The target is a carboxypeptidase regulatory-like domain-containing protein from Planctomycetaceae.

Target sequence: MIWTKSVKELIVLCAIFTIFGCGNSEPKGGPRAKTVPLTGTVLVDGKPEEGVTVSCHPVNGGVNNRVLSGTTDASGKVFISTYVSGDGVPPGEYTLTFKWVEKGPGSEKDLLKGRYTNPEKSEHKVTATEGQAADLNEINLKTK

Starting binder sequence: SEEEFEEMIEDYRYTVRELMREFFKIVFKSGSPGKIREFKRKHLNFLRSLYFTLREESKRNPGNKKLKKLVREIKFFIEMIEAA

This is the structural model for those sequences.
């Protein structure tokens, strides 16, 4: 494991195949909707927890076919992103869902056990209004 | 629409590739642990949220090979950043 995991050597090989092999450097996609910041704090069983993914589901307004989500940091804080890191969401009404996947990007296990994954049953809602930062405040989730 | 969905995939692919270029510049030009930590602080949680969201979308669209490839590239990039 140690002799095959030289971080610099692995990164060099991946960079060569990923960046210089592609060639296209221009952004794609149509016009981006204007966004407003959307932030909050997530507690699980009363404790701020890292790695909780918060997803926003448009009920009214917003945009389709975009990632409307963020993942909590070590302080349990989340910054929702649509196009780039921390840009928030377009104005609209959203229901929220939550997933707390075990560490590692390949993991499928939700530590919240699916309790908060159905947007149609969600009790968490937010309205994002043009020109105003939106705050989810403190979201309290339970593992049991 | 299918066209809008494909444009979304390509736009995120561009964004992810630009972050990869920034990260590899930091690693290969300076290798500064402080700059690597700042990169992680600014971008790692965005990449995680993008990965998990697009992975679920890929499950709903299993025939979309561009999306599946993008999800794999993001996963690999997260693993590299976490290892650095």
């Amino acid at each position: 494991m140690i002799w095959t995991k030289s971080v610099k050597e692995l990164i060099v090989l991946c960079a060569i195949f990923t960046i210089f092999g592609c060639g296209n450097s221009e952004p794609k996609g149509g016009p981006r909707a204007k966004t407003v910041p959307l932030t909050g704090t997530v507690l699980v069983d009363g404790k701020p927890e890292e790695g909780v993914t918060v997803s926003c589901h448009p009920v009214n307004g917003g945009v389709n076919n975009r990632v409307l989500s963020g993942t909590t940091d070590a302080s349990g804080k989340v910054f929702i992103s649509t196009y780039v890191s921390g840009d928030g969401v377009p104005p609209g009404e959203y229901t929220l869902t939550f997933k707390w996947v075990e560490k590692g990007p390949g993991s499928e296990k939700d530590l919240l056990k699916g309790r908060y994954t159905n947007p149609e049953k969600s009790e968490h809602k937010v309205t994002a209004t043009e020109g105003q930062a939106a705050d989810l405040n403190e979201i309290n989730l339970k593992t049991k | 629409s299918e066209e809008e969905f494909e444009e979304m995939i390509e736009d995120y692919r561009y964004t992810v590739r630009e972050l990869m270029r920034e990260f590899f510049k930091i690693v290969f030009k300076s290798g500064s642990p402080g700059k690597i930590r700042e990169f992680k602080r600014k971008h790692l949680n965005f990449l995680r949220s993008l990965y998990f969201t697009l992975r679920e979308e890929s499950k709903r669209n299993p025939g979309n090979k561009k999306l599946k490839k993008l999800v794999r590239e993001i996963k690999f990039f997260i693993e590299m950043i976490e290892a650095a």

All structures and binding outcomes described here are computed predictions, not measurements.

The first variant combines Y12->E in the binder's first helix with K59->R in its second. Predicted binding is essentially unchanged, and the starting design remains the parent sequence. Y12 lies against the target's R66 and V67 and hydrogen bonds to the backbone of V67 and T82. Glutamate gives up the T82 bond but keeps the rest and adds a salt bridge to R66, plausibly an even trade. R59 preserves the lysine's salt bridge to target E108.

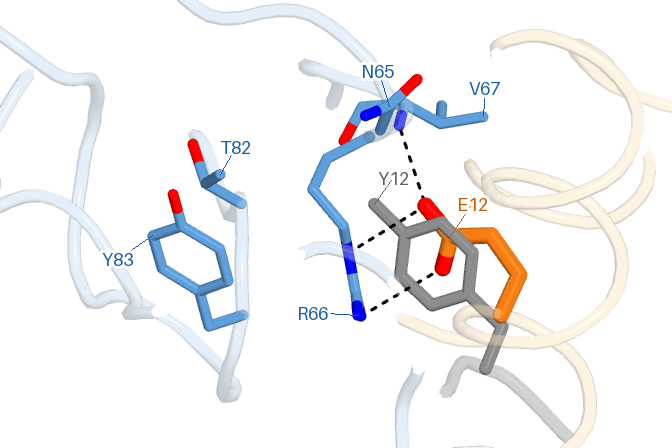
Y12->E beside target R66, V67 and T82, with the old side chain in gray, the new one in orange and target residues in blue. These views use one predicted model apiece and draw its polar contacts as dashes; only those that persist from model to model count as bonds in the text.

With N45->G in the second helix, the modelled interface improves. The asparagine rested on target T71, whereas glycine only grazes G70 and T71. Binder H43 and S49 gain hydrogen bonds to target S85 and S69, while K42 and T53 lose theirs to the same residues. Removing the side chain may let the helix settle more comfortably against this strand. This variant becomes the parent sequence.

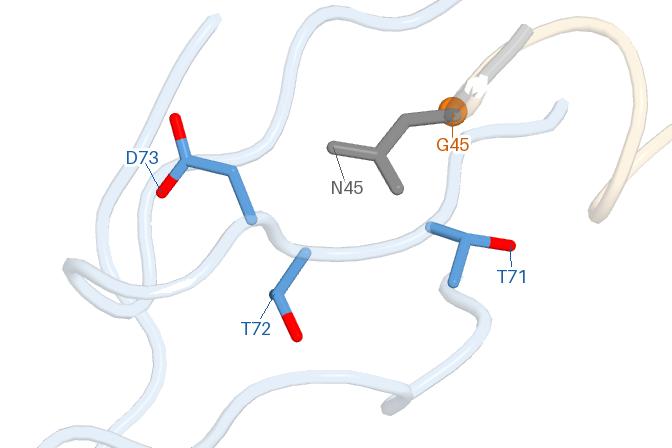
N45->G near target T71, T72 and D73.

F5->K, early in the first helix, ranks about level with the parent sequence and is not kept. The phenylalanine only brushed target N65, and lysine finds no lasting partner, so there seems little to lose here.

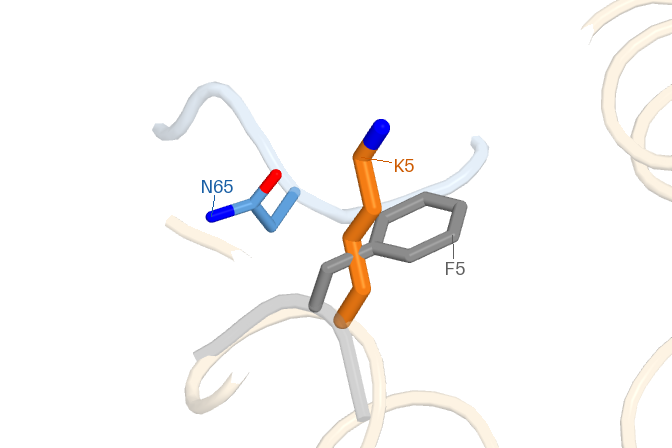
F5->K near target N65.

Pairing F5->L with F76->I in the third helix also leaves predicted binding where it was. Leucine skims target N65 as phenylalanine did, and neither residue at binder position 76 holds a steady contact with the target. Both changes are dropped.

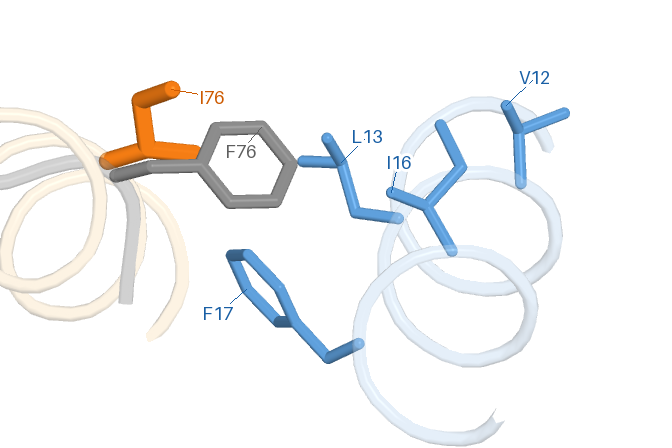
F76->I with target V12, L13, I16 and F17.

Y12->I reduces predicted binding and is discarded. Isoleucine makes only glancing contact with target R66 and V67, and both backbone hydrogen bonds disappear. A short, branched hydrocarbon apparently lacks the reach and the polar tip that tyrosine and glutamate offer.

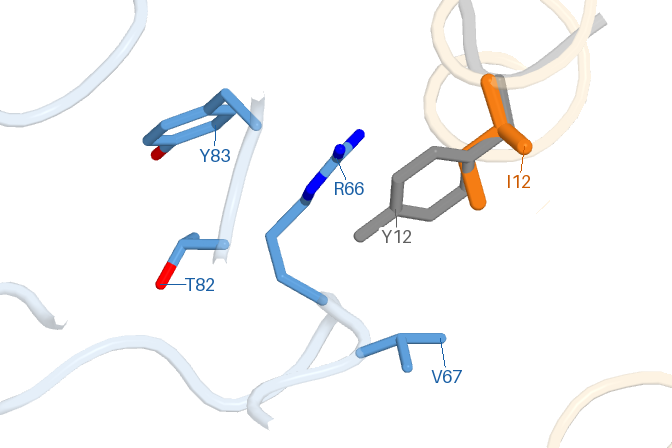
Y12->I beside target R66, V67, T82 and Y83.

When Y12->W is combined with F46->Y in the second helix, the modelled interface deteriorates sharply. Tryptophan still covers target R66 and V67 but makes neither of tyrosine's hydrogen bonds, and binder D11 loses its salt bridge to R66. Y46 stays against target S81, V84 and S85, trading packing on Y83 for a hydrogen bond to its backbone. The lost polar contacts around position 12 are a plausible cause, though either change could contribute. Neither is kept.

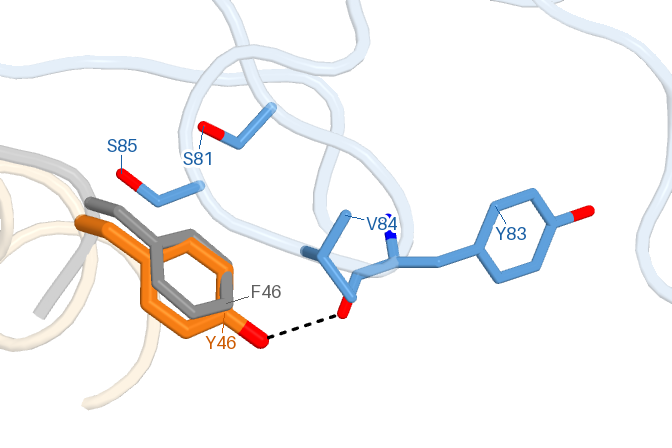
F46->Y against target S81, Y83, V84 and S85.

E10->S in the first helix makes no real difference to predicted binding. Glutamate lay against target K28, while serine hydrogen bonds to E26 and the backbone of P27. Binder R13 also picks up a salt bridge to E26. This target loop seems to accept either arrangement, and the parent sequence keeps E10.

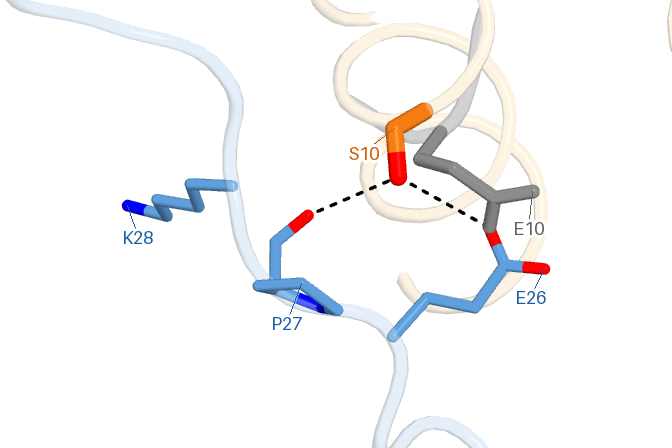
E10->S beside target E26, P27 and K28.

S49->H, in the middle of the second helix, ranks far worse and is set aside. Serine fitted against target S69 and G70, hydrogen bonding to S69 and, through its backbone, to T71. Histidine makes its own bonds to T71 and reaches target T53, but the binder shifts position. Binder R48 loses its salt bridge to target E50, and F52 comes away from target V101. The ring is probably too bulky for such a close approach between helix and strand.

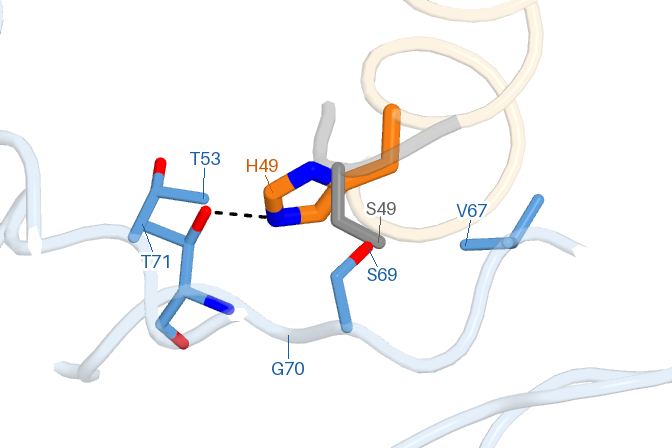
S49->H with target T53, V67, S69, G70 and T71.

The variant carrying S49->G and E73->M improves predicted binding. G49 hydrogen bonds through its backbone to target S69 and T71, and binder G45, a helical turn away, now forms a backbone-to-backbone bond with T71. Glycine usually costs a helix some stability, but here it may let the two main chains meet. Position 73, in the third helix, has no steady target contact before or after. The contacts therefore point to G49, although the changes are not tested separately. Both enter the parent sequence.

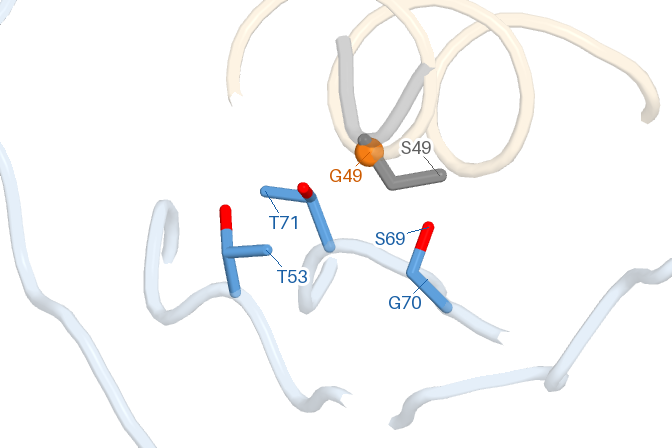
S49->G with target T53, S69, G70 and T71.

Near the end of the third helix, A83->F leaves the ranking much the same and is not adopted. Alanine sat against V7 in the target's helix, while the larger ring merely grazes I11. Binder F24 and M80 also lose contacts with that helix, with no evident penalty.

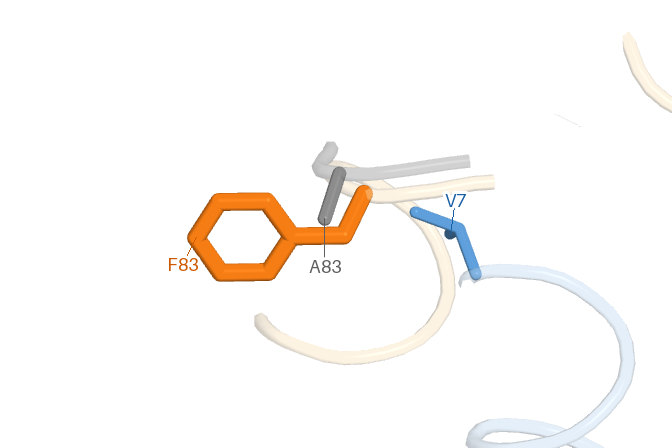
A83->F near target V7.

M20->F in the first helix, together with A84->V at the binder's C-terminus, has no clear effect on predicted binding. Methionine hardly reached target T18, whereas phenylalanine lies against the target's I16 and F20. Meanwhile binder F24 leaves target I11, C14 and A15, and V84 loses alanine's faint contact with target V7. One set of hydrophobic contacts seems to replace another, and the parent sequence stands.

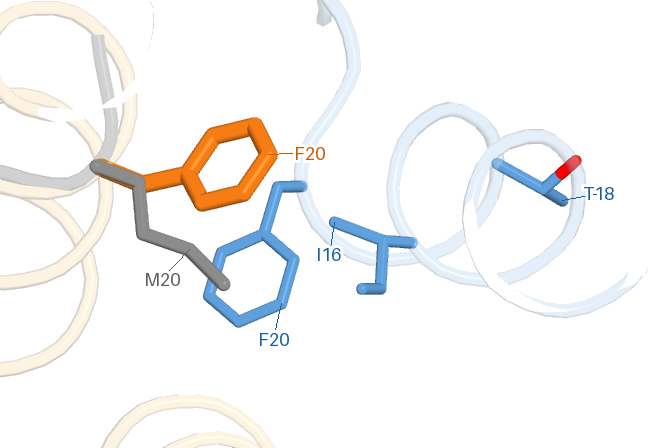
M20->F with target I16, T18 and F20.

Predicted binding is likewise unchanged by R13->W in the first helix. Neither side chain engages the target steadily in this comparison, so the large ring adds no interface. The arginine stays.

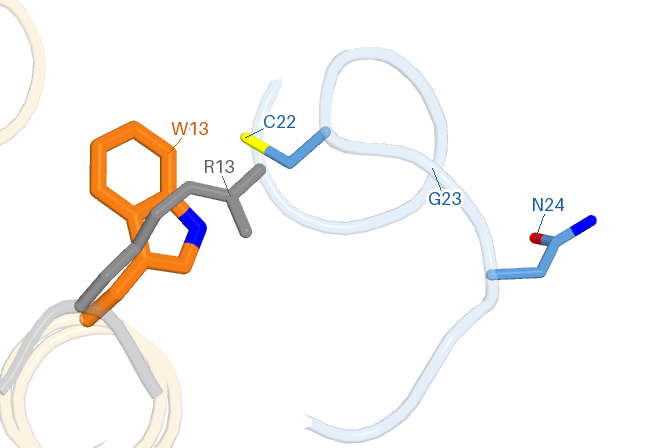
R13->W with target C22, G23 and N24.

Combining S1->Y at the binder's N-terminus with Y12->R makes the modelled interface much worse, and both are rejected. Y1 goes beyond serine's light touch on target N65, packing against V63 and N65. R12 keeps the bond to the target's T82 backbone and leans on Y83, but abandons R66 and V67. The salt bridge from binder D11 to R66 goes too. A positive charge may be unwelcome beside R66, though this pairing cannot isolate its effect.

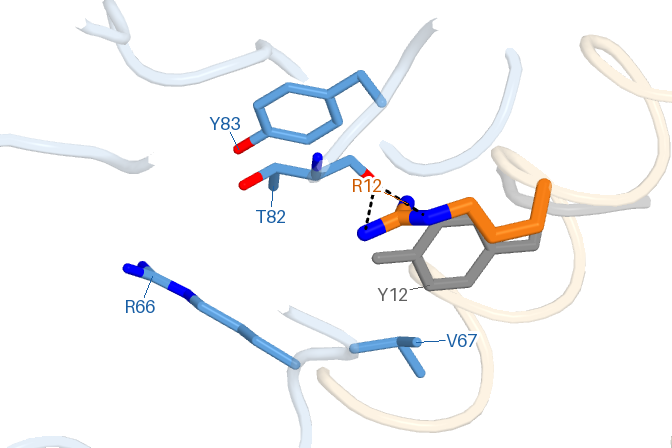
Y12->R beside target R66, V67, T82 and Y83.

F46->L ranks worse, so phenylalanine is retained. Its ring spans target S81, Y83, V84 and S85, while leucine misses Y83. The backbone bond from binder G49 to target S69 is also lost. The broad aromatic face probably fills this loop better and helps seat the second helix.

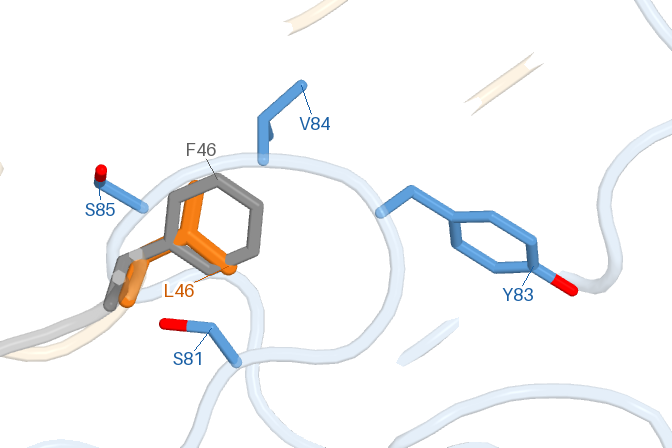
F46->L against target S81, Y83, V84 and S85.

F52->Y, further along that helix, neither helps nor harms predicted binding. The ring stays on target V101 and P105, and the new hydroxyl bonds to the backbone of G104. That bond may only repay the cost of taking the hydroxyl out of water. The change is not carried forward.

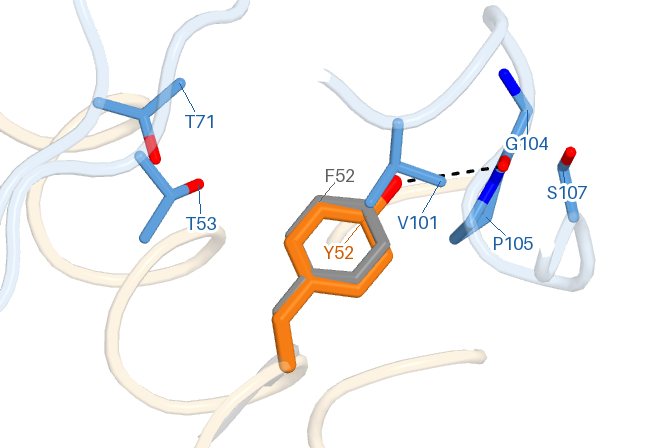
F52->Y with target V101, G104, P105 and S107.

With Y14->H in the first helix, the design ranks about the same, and the parent sequence is left alone. Tyrosine lay along target S25, E26 and P27, while histidine touches only P27. Full coverage of this stretch appears dispensable.

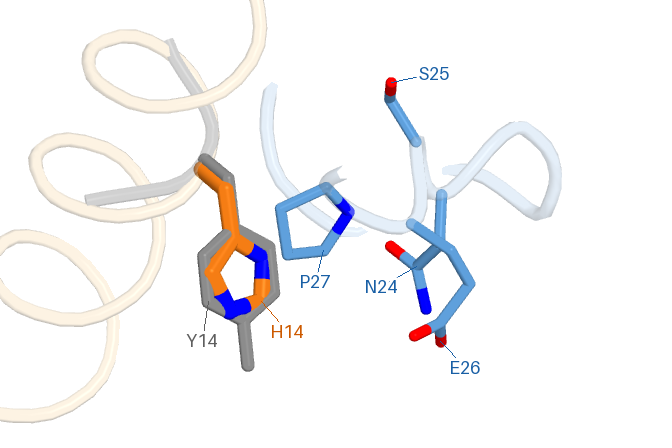
Y14->H beside target N24, S25, E26 and P27.

Y12->F together with M20->F greatly reduces predicted binding, and neither is kept. Without the hydroxyl, F12 packs against target V67 and Y83 but loses the backbone bonds to V67 and T82 and the contact with R66. The binder moves, and its D11 no longer pairs with R66. Binder F20 rests on target L13, I16 and F17. Since M20->F was tolerated alongside A84->V, the missing hydroxyl is the likelier cause.

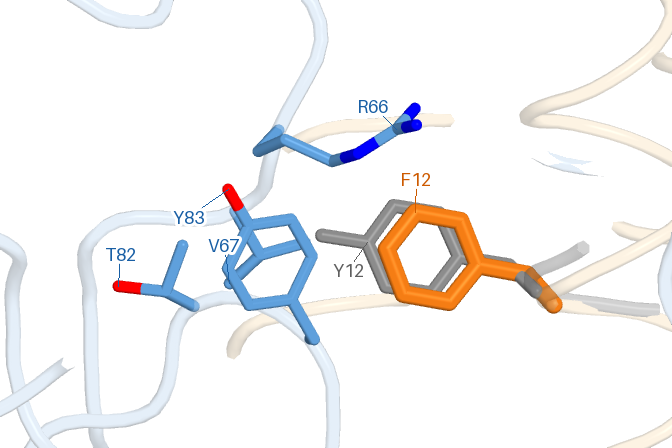
Y12->F beside target R66, V67, T82 and Y83.

Y12->I, now made in the parent sequence that includes G49 and M73, again ranks worse and is dropped. As before, isoleucine scarcely reaches target R66 and V67 and forms no hydrogen bonds. The gains elsewhere do not seem to relieve the need for a suitable residue here.

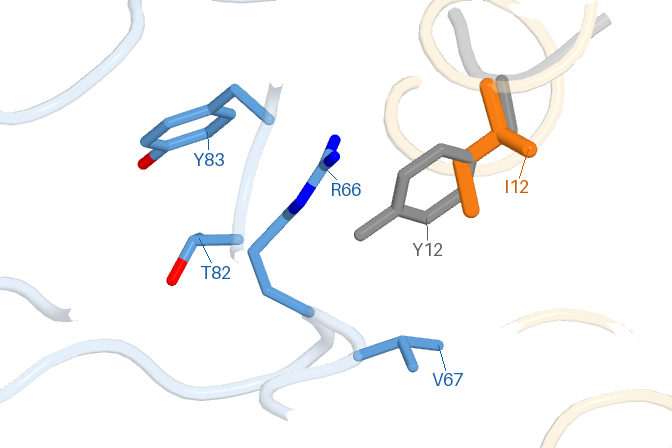
Y12->I with target R66, V67, T82 and Y83.

The best design overall carries N45->G, S49->G and E73->M. It ranks far better than the starting design, and its interface is predicted with confidence.

Final binder sequence: SEEEFEEMIEDYRYTVRELMREFFKIVFKSGSPGKIREFKRKHLGFLRGLYFTLREESKRNPGNKKLKKLVRMIKFFIEMIEAA

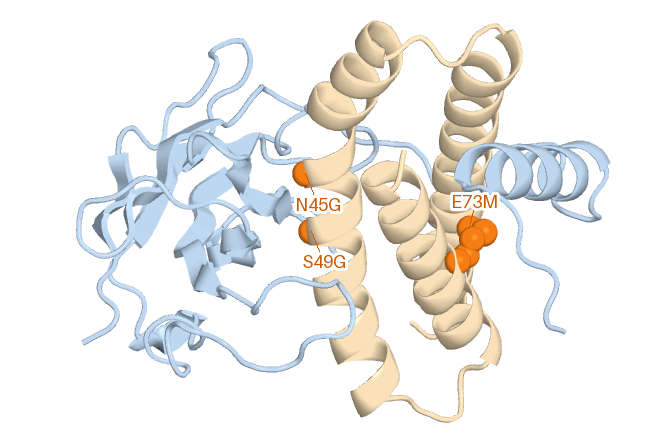
The final complex, with the target in pale blue, the binder in pale orange and the side chains that differ from the start as orange spheres.

The predictions favor a binder whose second helix lies very close to the target's S69–T71 strand. Glycines at binder positions 45 and 49 suit that approach and bond to the strand through their backbones, while bulk at 49 is best avoided. Between them, position 46 does better with phenylalanine than leucine against the target's S81–S85 loop.

At binder position 12, the models favor a side chain that both packs against target R66 and hydrogen bonds to the V67 backbone. Tyrosine does this, as does glutamate in the variant with K59->R. Isoleucine fares worse, and so do the paired variants containing tryptophan, arginine or phenylalanine there, each of which also loses the salt bridge from binder D11 to R66.

Around this core, the best model keeps salt bridges from binder R48 to target E50, from E56 to target K99, and from R55 and K59 to target E108, with aromatic rings against target V101 and P105. Extra bulk at binder positions 13, 20 and 83, or an added hydroxyl at 52, brings no predicted gain. The predictions reward a close backbone fit at the strand, with the contacts of Y12 and F46 preserved.